Designing a minibinder against the UPF0235 protein YggU

The surface this binder covers on YggU joins the two ends of the target's chain. One side is a strand near the N-terminus, followed by an acidic loop. The other is the C-terminal stretch, which runs from a loop through a short helix into the tail and offers both nonpolar side chains and backbone groups for hydrogen bonding. The binder is a 64-residue protein with three helices.

Target sequence: MNAVTVNDDGLVLRLYIQPKASRDSIVGLHGDEVKVAITAPPVDGQANSHLVKFLGKQFRVAKSQVVIEKGELGRHKQIKIINPQQIPPEIAALIN

Starting design: SMTENERRFIRFLRRAMKAAAKTREGAREQLDYLRRLYAAFGRLEEMFKEELPEEIRALERAAQ

A model of the two together, with the target as the first chain:
């Protein structure tokens, strides 16, 4: 399965989330997923809210355009980015 | 010989470039993004020059 899928209206990302990192970053390929480090603790909705905000900034979209499709409660997530205005180089590197 | 994902990426990027070209600030930000993208992936530079020349020119004009 691909870590990044490009649809007509956005991107679908399969992510592995590393909480409690020293900095927010899109790290790169981790198995068949993209590793994303976030500073938020792995507590309930805090990590998800932080992740949505971080990704919205990275893709230059509103938070409502970042949709958690699967994995609400785990570190393995499927997330859709609707109509991204930019695609971070680490993600663009995985489009094939 | 572009893949289907690559063709969709080009269509998506074309739309984003057209929107960005509407303001000087948007155009400058988008050109900066393209420079970062080329640095990360040299293979896309030739493809974008071939597939998106008008859109890049429009960004360059708007960024002046």
């Amino acid at each position: 399965m691909n870590a990044v899928t490009v649809n007509d209206d956005g991107l679908v990302l399969r992510l592995y989330i590393q909480p409690k990192a020293s900095r927010d970053s899109i790290v790169g390929l981790h198995g068949d997923e993209v590793k994303v480090a976030i500073t938020a603790p792995p507590v309930d909705g805090q990590a998800n809210s932080h992740l949505v905000k971080f990704l919205g900034k990275q893709f230059r979209v509103a938070k409502s355009q970042v949709v958690i499709e699967k994995g609400e409660l785990g570190r393995h997530k499927q997330i859709k980015i609707i109509n991204p205005q930019q695609i971070p180089p680490e993600i663009a590197a995985l489009i094939n | 010989s572009m893949t289907e994902n690559e063709r969709r990426f080009i269509r998506f990027l074309r739309r984003a470039m057209k929107a960005a070209a509407k303001t000087r600030e948007g155009a400058r930000e988008q050109l900066d993004y393209l420079r970062r993208l080329y640095a990360a992936f040299g293979r896309l530079e030739e493809m974008f020059k071939e597939e998106l020349p008008e859109e890049i020119r429009a960004l360059e004009r708007a960024a002046q």

All structures here are modelled, and every verdict on binding is predicted from them rather than measured.

At the start, binder helix 1 spans both sides of this surface, from target V6 and D8 to P84, I87, I95 and N96. Helix 2 and the loop after it reach target R60, Q86, I87, P89 and A93. Each variant is made from the working design, meaning the best so far, and compared with it.

1. The edit is E to Y at position 29, in helix 2, where the glutamate forms a salt bridge with target R60. Where this edit is made, predicted affinity slips. The variant cannot be placed reliably on the target, but losing the charge pair or adding a bulky ring could account for the drop. The starting design remains the working design.

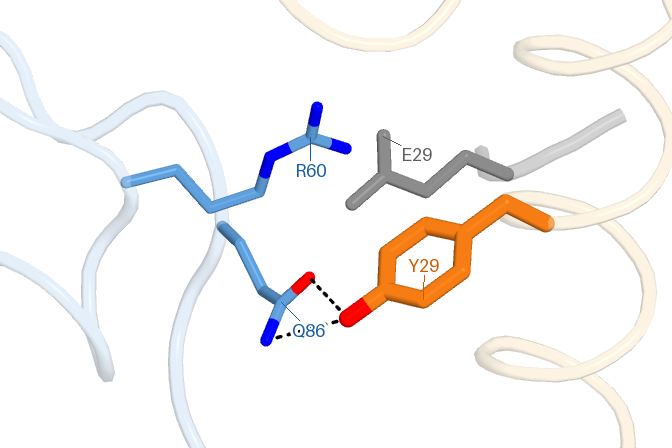
E to Y at position 29 near target R60 and Q86, with the old side chain gray, the new one orange and target residues blue. Throughout, dashed lines are the polar contacts of just the one model drawn; a bond that most other predictions lack is treated as absent in the text.

2. The edit is F to A at position 12, in helix 1, where the ring rests against target P84. Introduced into this binder, it is a predicted setback for binding. No dependable pose emerges; a methyl group is probably too small to cover the surface that the ring covers. The binder keeps F12.

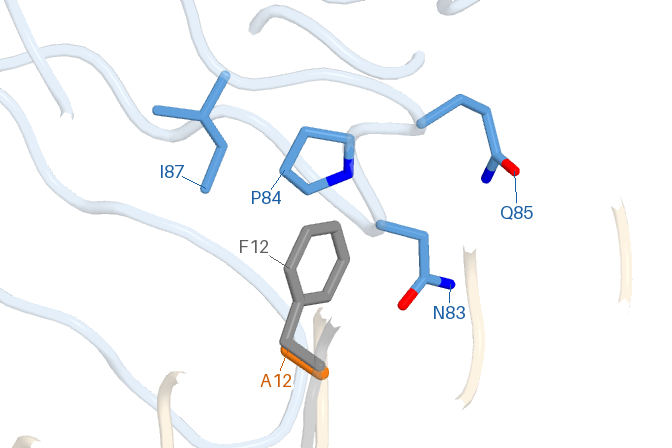
F to A at position 12, overlaid on the earlier pose, with target P84, Q85 and I87.

3. This variant combines A to Y at position 16, Y to N at position 33 and F to I at position 41. Binder A16 touches target Q85, and binder F41 touches target A93. Binder Y33 lies against target Q86 and I87 and hydrogen-bonds to the latter's backbone. Applied to the working design, the set is predicted to disfavor binding. Its contacts are uncertain and no single edit can be blamed. None is kept.

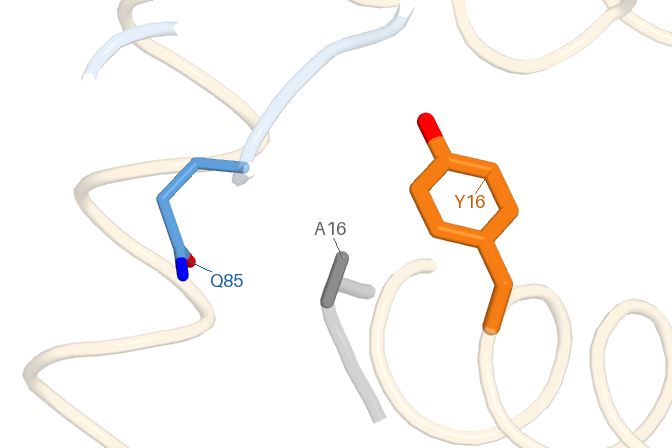
A to Y at position 16, overlaid on the earlier pose, with target Q85.

4. The edit is F to W at position 12, replacing the ring that meets target P84. In simulations of the complex, this variant binds far more favorably than the working design. The tryptophan hydrogen-bonds to the backbone of target P84 and packs against Q86 and I87. Binder N5 also gains contact with target T5 and hydrogen bonds to the backbone of target V4 and V6, although the salt bridge to target R60 is lost. The indole probably suits this loop because it pairs a broad nonpolar face with an NH donor, which phenylalanine lacks. This becomes the working design.

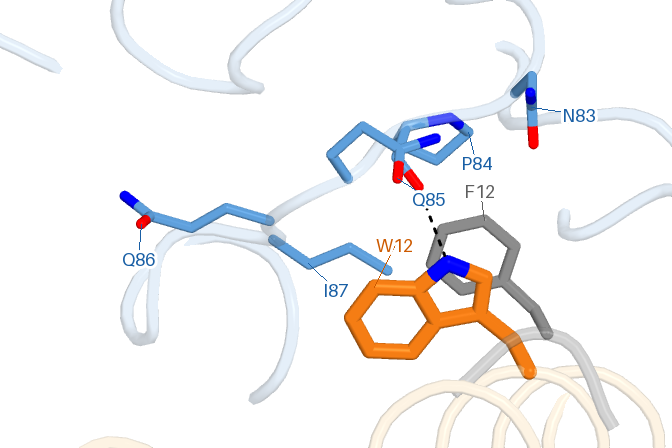
F to W at position 12, with the target loop from N83 to I87.

5. The edit is R to F at position 43, in helix 3, where the arginine only grazes target I95. Modelling estimates that it greatly diminishes binding. There is no trustworthy pose, and so faint an original contact does not explain the loss. The site may prefer a flexible, positively charged side chain to a rigid ring. The binder keeps R43.

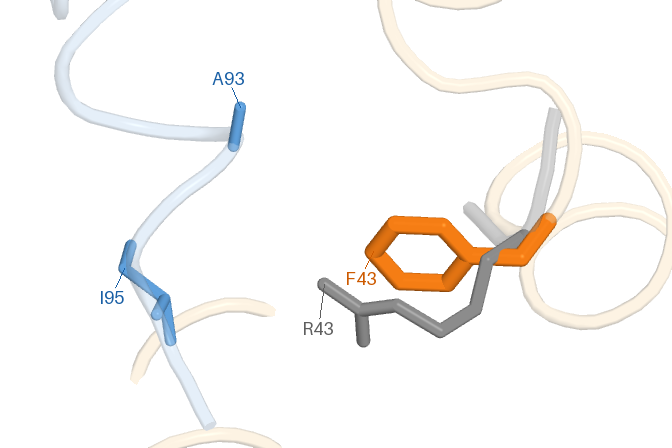
R to F at position 43, overlaid on the earlier pose, with target A93 and I95.

6. The edit is A to Q at position 16, a helix 1 site that now makes no lasting contact with the target. With this edit, predicted affinity is essentially preserved. The glutamine brushes target P84 and Q85, probably too lightly to matter, and is not carried forward.

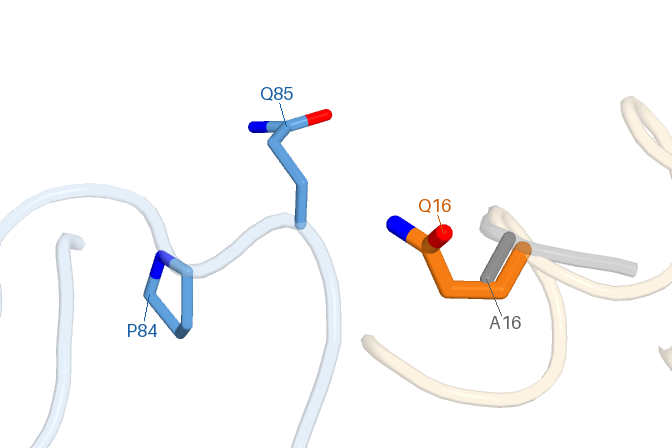
A to Q at position 16, with target P84 and Q85.

7. The edit is R to A at position 8, in helix 1. The arginine lies along target V6 and N7, hydrogen-bonds to that valine's backbone and forms a salt bridge with target D8. The edit is predicted to be roughly neutral for binding. Alanine retains only the packing against target V6, which suggests that the arginine's polar contacts do little more than repay the cost of ordering and desolvating it. The working design is unchanged.

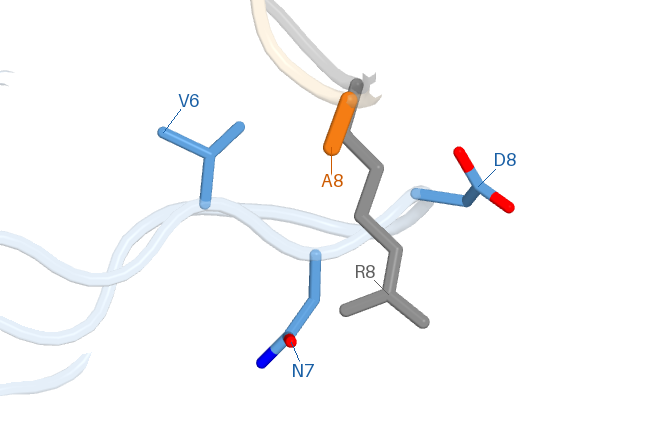
R to A at position 8, with target V6, N7 and D8.

8. This variant combines E to V at position 6, R to A at position 8 and F to I at position 48. Binder E6, in helix 1, touches target N96; binder R8 meets target V6, N7 and D8; and binder F48, in helix 3, has no stable contact. Together the edits are predicted to favor binding. The new valine packs against target I95 and N96, the alanine touches target V6, and the isoleucine stays off the interface. Binder N5 gains packing with target I95 and N96, as does binder A40 with target P89. Better nonpolar coverage of the tail is a plausible reason, but the valine is not tested alone. All three edits enter the working design.

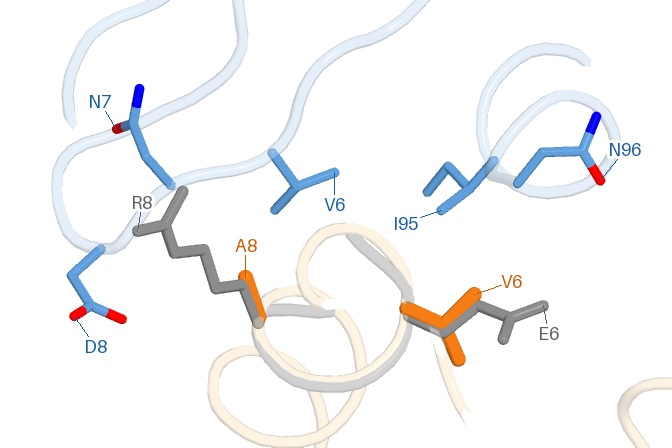
R to A at position 8 and E to V at position 6, with target V6, D8, I95 and N96.

9. The edit is F to V at position 9, in helix 1, where the ring sits among target I87, A92 and I95. In the modelled complex, this variant binds far less favorably than the working design. Valine still reaches target I87 and I95 but not A92, and the binder shifts. Binder W12 picks up target V6, G10 and L11, while binder T3 lets go of target N96 and binder N5 loses its bond to target V4. The large ring seems to fill this nonpolar patch and hold the helix in register. The binder keeps F9.

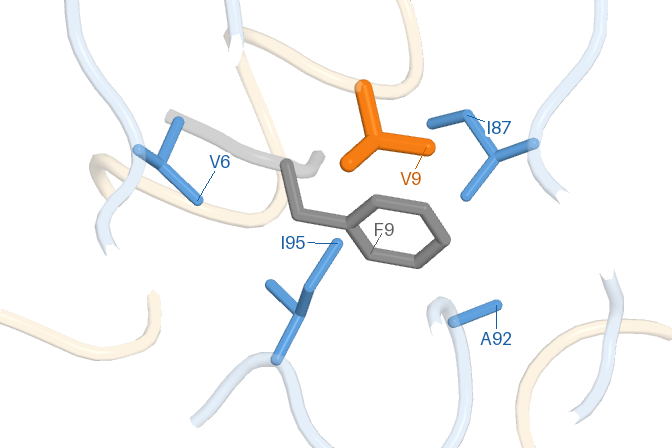
F to V at position 9, with target V6, I87, A92 and I95.

10. The edit is L to V at position 37, in helix 2, where the leucine lightly touches target P89 and A92. The calculation estimates that it diminishes binding. The valine and binder R36 both pack against target P89, but binder N5 loses its packing with target I95 and N96. The shorter side chain may draw helix 2 inward at the expense of helix 1. The binder keeps L37.

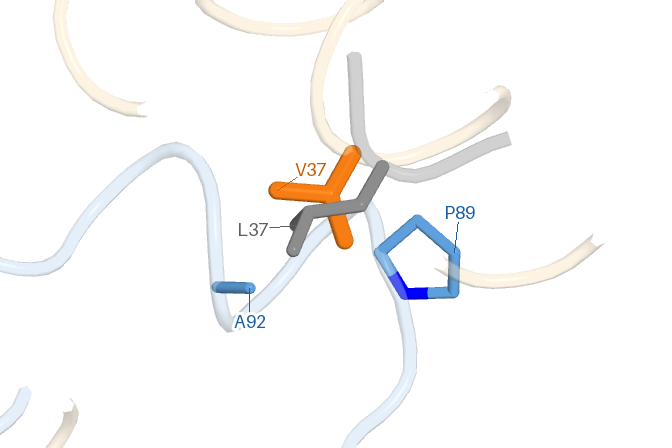
L to V at position 37, with target P89 and A92.

11. This variant combines T to Q at position 3, A to W at position 8 and Y to W at position 33. Binder T3 touches target N96 and bonds to its backbone, binder A8 touches target V6, and binder Y33 meets target P89 and bonds to the I87 backbone. Where these edits are made, predicted affinity falls steeply. Both tryptophans keep the old contacts, with position 8 adding target L11 and I87 and position 33 adding target A92. However, the glutamine finds no steady partner, and binder N5 loses its hold on the target strand. Added bulk may displace well-placed hydrogen bonds, though the edits cannot be judged separately. None is kept.

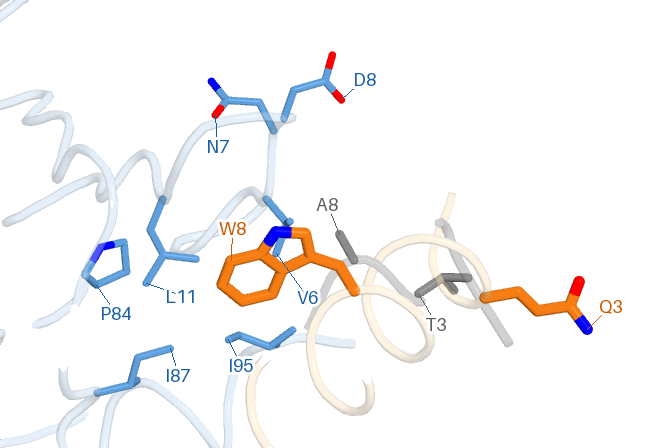
A to W at position 8 and T to Q at position 3, with target V6, L11, I87 and I95.

12. The edit is A to G at position 40, in helix 2, where the methyl group rests on target P89. Introduced into this binder, it is computed to be about neutral for binding. Glycine loses the contact, but binder F41 gains packing with target P89 and E90, which may compensate. The binder keeps A40.

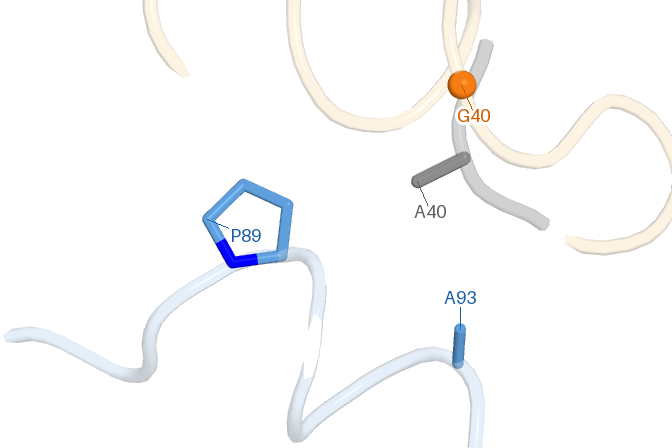
A to G at position 40, with target P89 and A93.

13. The edit is T to Y at position 3, in the loop before helix 1, where the threonine packs against target N96 and hydrogen-bonds to its backbone. Applied to the working design, it is predicted to disfavor binding strongly. The new contacts are unresolved, but tyrosine carries its hydroxyl much farther out and probably cannot reproduce that close fit. The binder keeps T3.

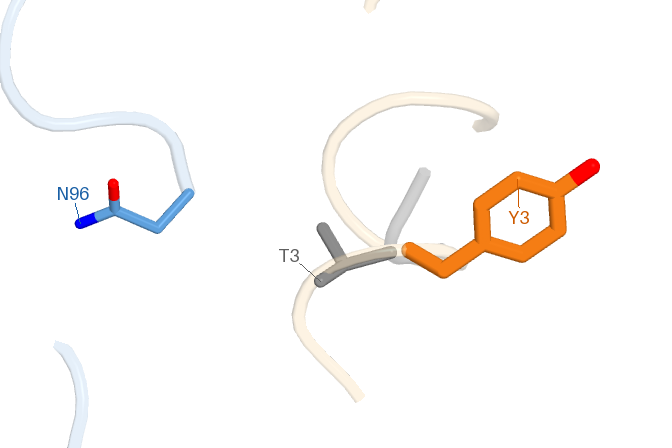
T to Y at position 3, with target N96.

14. The edit is N to L at position 5, in helix 1. The asparagine hydrogen-bonds to the backbone of target V4, V6 and N96 and touches target T5, I95 and N96. In simulations, the variant binds far less favorably than the working design, and it settles into no clear pose. Leucine is similar in size but has no side-chain donor or acceptor, so it likely breaks a polar link between the target's strand and tail. The binder keeps N5.

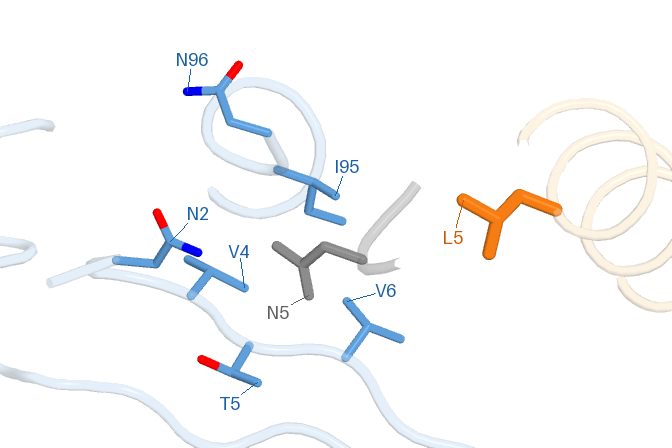
N to L at position 5, overlaid on the earlier pose, with target V4, T5, V6, I95 and N96.

15. The edit is F to S at position 41, in the loop between helices 2 and 3, where the ring leans on target A93. Modelling estimates that it boosts binding. Serine still touches that alanine, binder Y33 gains packing with target Q86 and I87, and binder R43 gains a hydrogen bond to the backbone of target I95. Binder N5 gives up its packing with target I95 and N96. A small polar residue in the loop may let the flanking helices seat better. This becomes the working design.

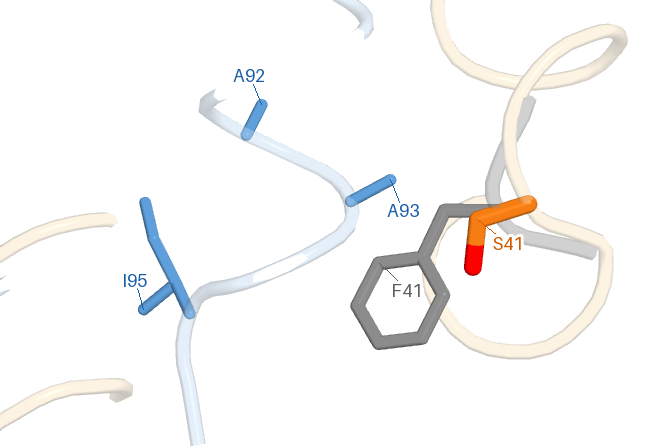
F to S at position 41, with target A92, A93 and I95.

16. The edit is R to K at position 43, where the arginine now hydrogen-bonds to the backbone of target A93 and I95. With this edit, predicted affinity stays about level. Lysine makes no persistent contact, so those bonds appear dispensable when a flexible, positive side chain remains. The binder keeps R43.

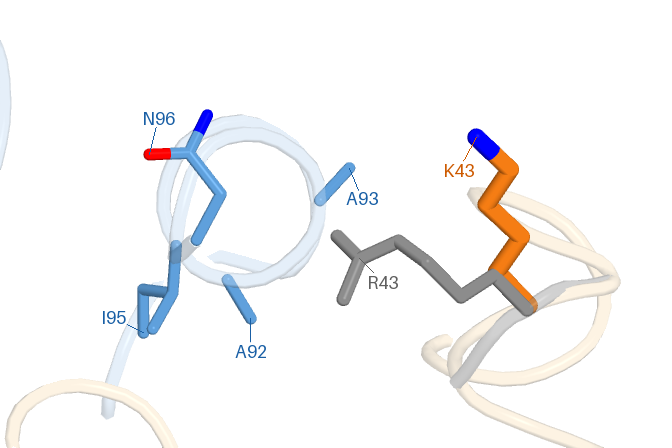
R to K at position 43, with target A92, A93, I95 and N96.

17. This variant combines A to L at position 8, R to E at position 36 and A to I at position 40. Binder A8 touches target V6, while in helix 2 binder R36 skims target P89 and binder A40 rests on it. The combination is predicted to disfavor binding strongly, and it yields no reliable pose. Crowding at either alanine site or the charge reversal could be responsible. None of the edits is kept.

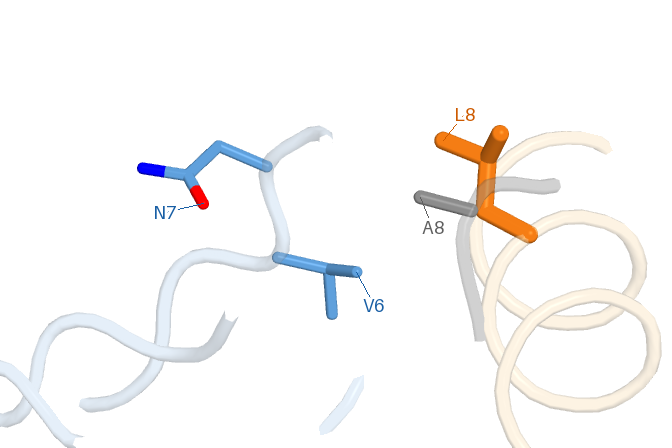
A to L at position 8, with target V6 and N7.

18. This variant combines W to S at position 12, R to V at position 15 and E to Q at position 29. Binder W12 engages target P84, Q86 and I87, binder R15 just reaches target D8, and binder E29 again pairs with target R60. In the modelled complex, the variant binds far less favorably than the working design. None of the new residues holds a contact, and binder T3 and N5 lose their hydrogen bonds to target N96 and V4, respectively. Removing the indole probably contributes, given the other results at position 12, but its share is not isolated. The working design is unchanged.

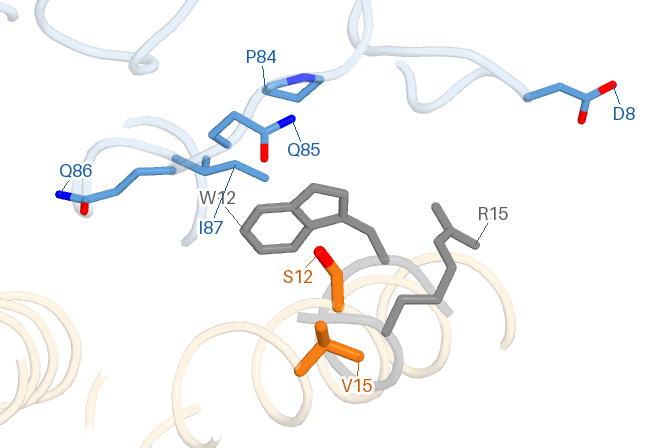
W to S at position 12 and R to V at position 15, with target D8, P84, Q86 and I87.

The best design overall is variant 15, which has a confidently modelled interface and is predicted to bind far better than the start. It carries E to V at position 6, R to A at position 8, F to W at position 12, F to S at position 41 and F to I at position 48.

Final design: SMTENVRAFIRWLRRAMKAAAKTREGAREQLDYLRRLYAASGRLEEMIKEELPEEIRALERAAQ

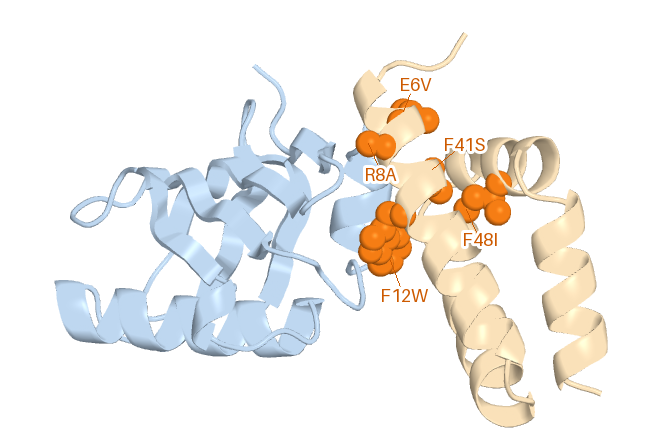
The whole final complex, with the target pale blue, the binder pale orange and the side chains that differ from the start as orange spheres.

The predictions favor a binder whose first helix combines aromatic packing with hydrogen bonds to the target's backbone. Position 12 does best with tryptophan, which bonds to target P84 while covering Q86 and I87, and position 9 with a large nonpolar ring against target I87, A92 and I95. Short polar side chains suit the binder's N-terminal end: threonine at position 3 for the target's tail, and asparagine at position 5 to link tail and strand. Valine at position 6 fits beside target I95, although its benefit is seen only in combination.

Around this core, the predictions favor glutamate at binder position 29, leucine at 37, a small polar residue at 41 and arginine or lysine at 43. Binder Y33 adds packing and a bond to the backbone of target I87, but is never varied alone. Alanine suffices at positions 8, 16 and 40. The changes to avoid are shrinking the side chains at 9, 12 or 37, making position 5 nonpolar, and placing aromatic rings at 3, 29 or 43. Extra bulk at position 8 also calls for caution, since both combinations containing it fare much worse in the predictions.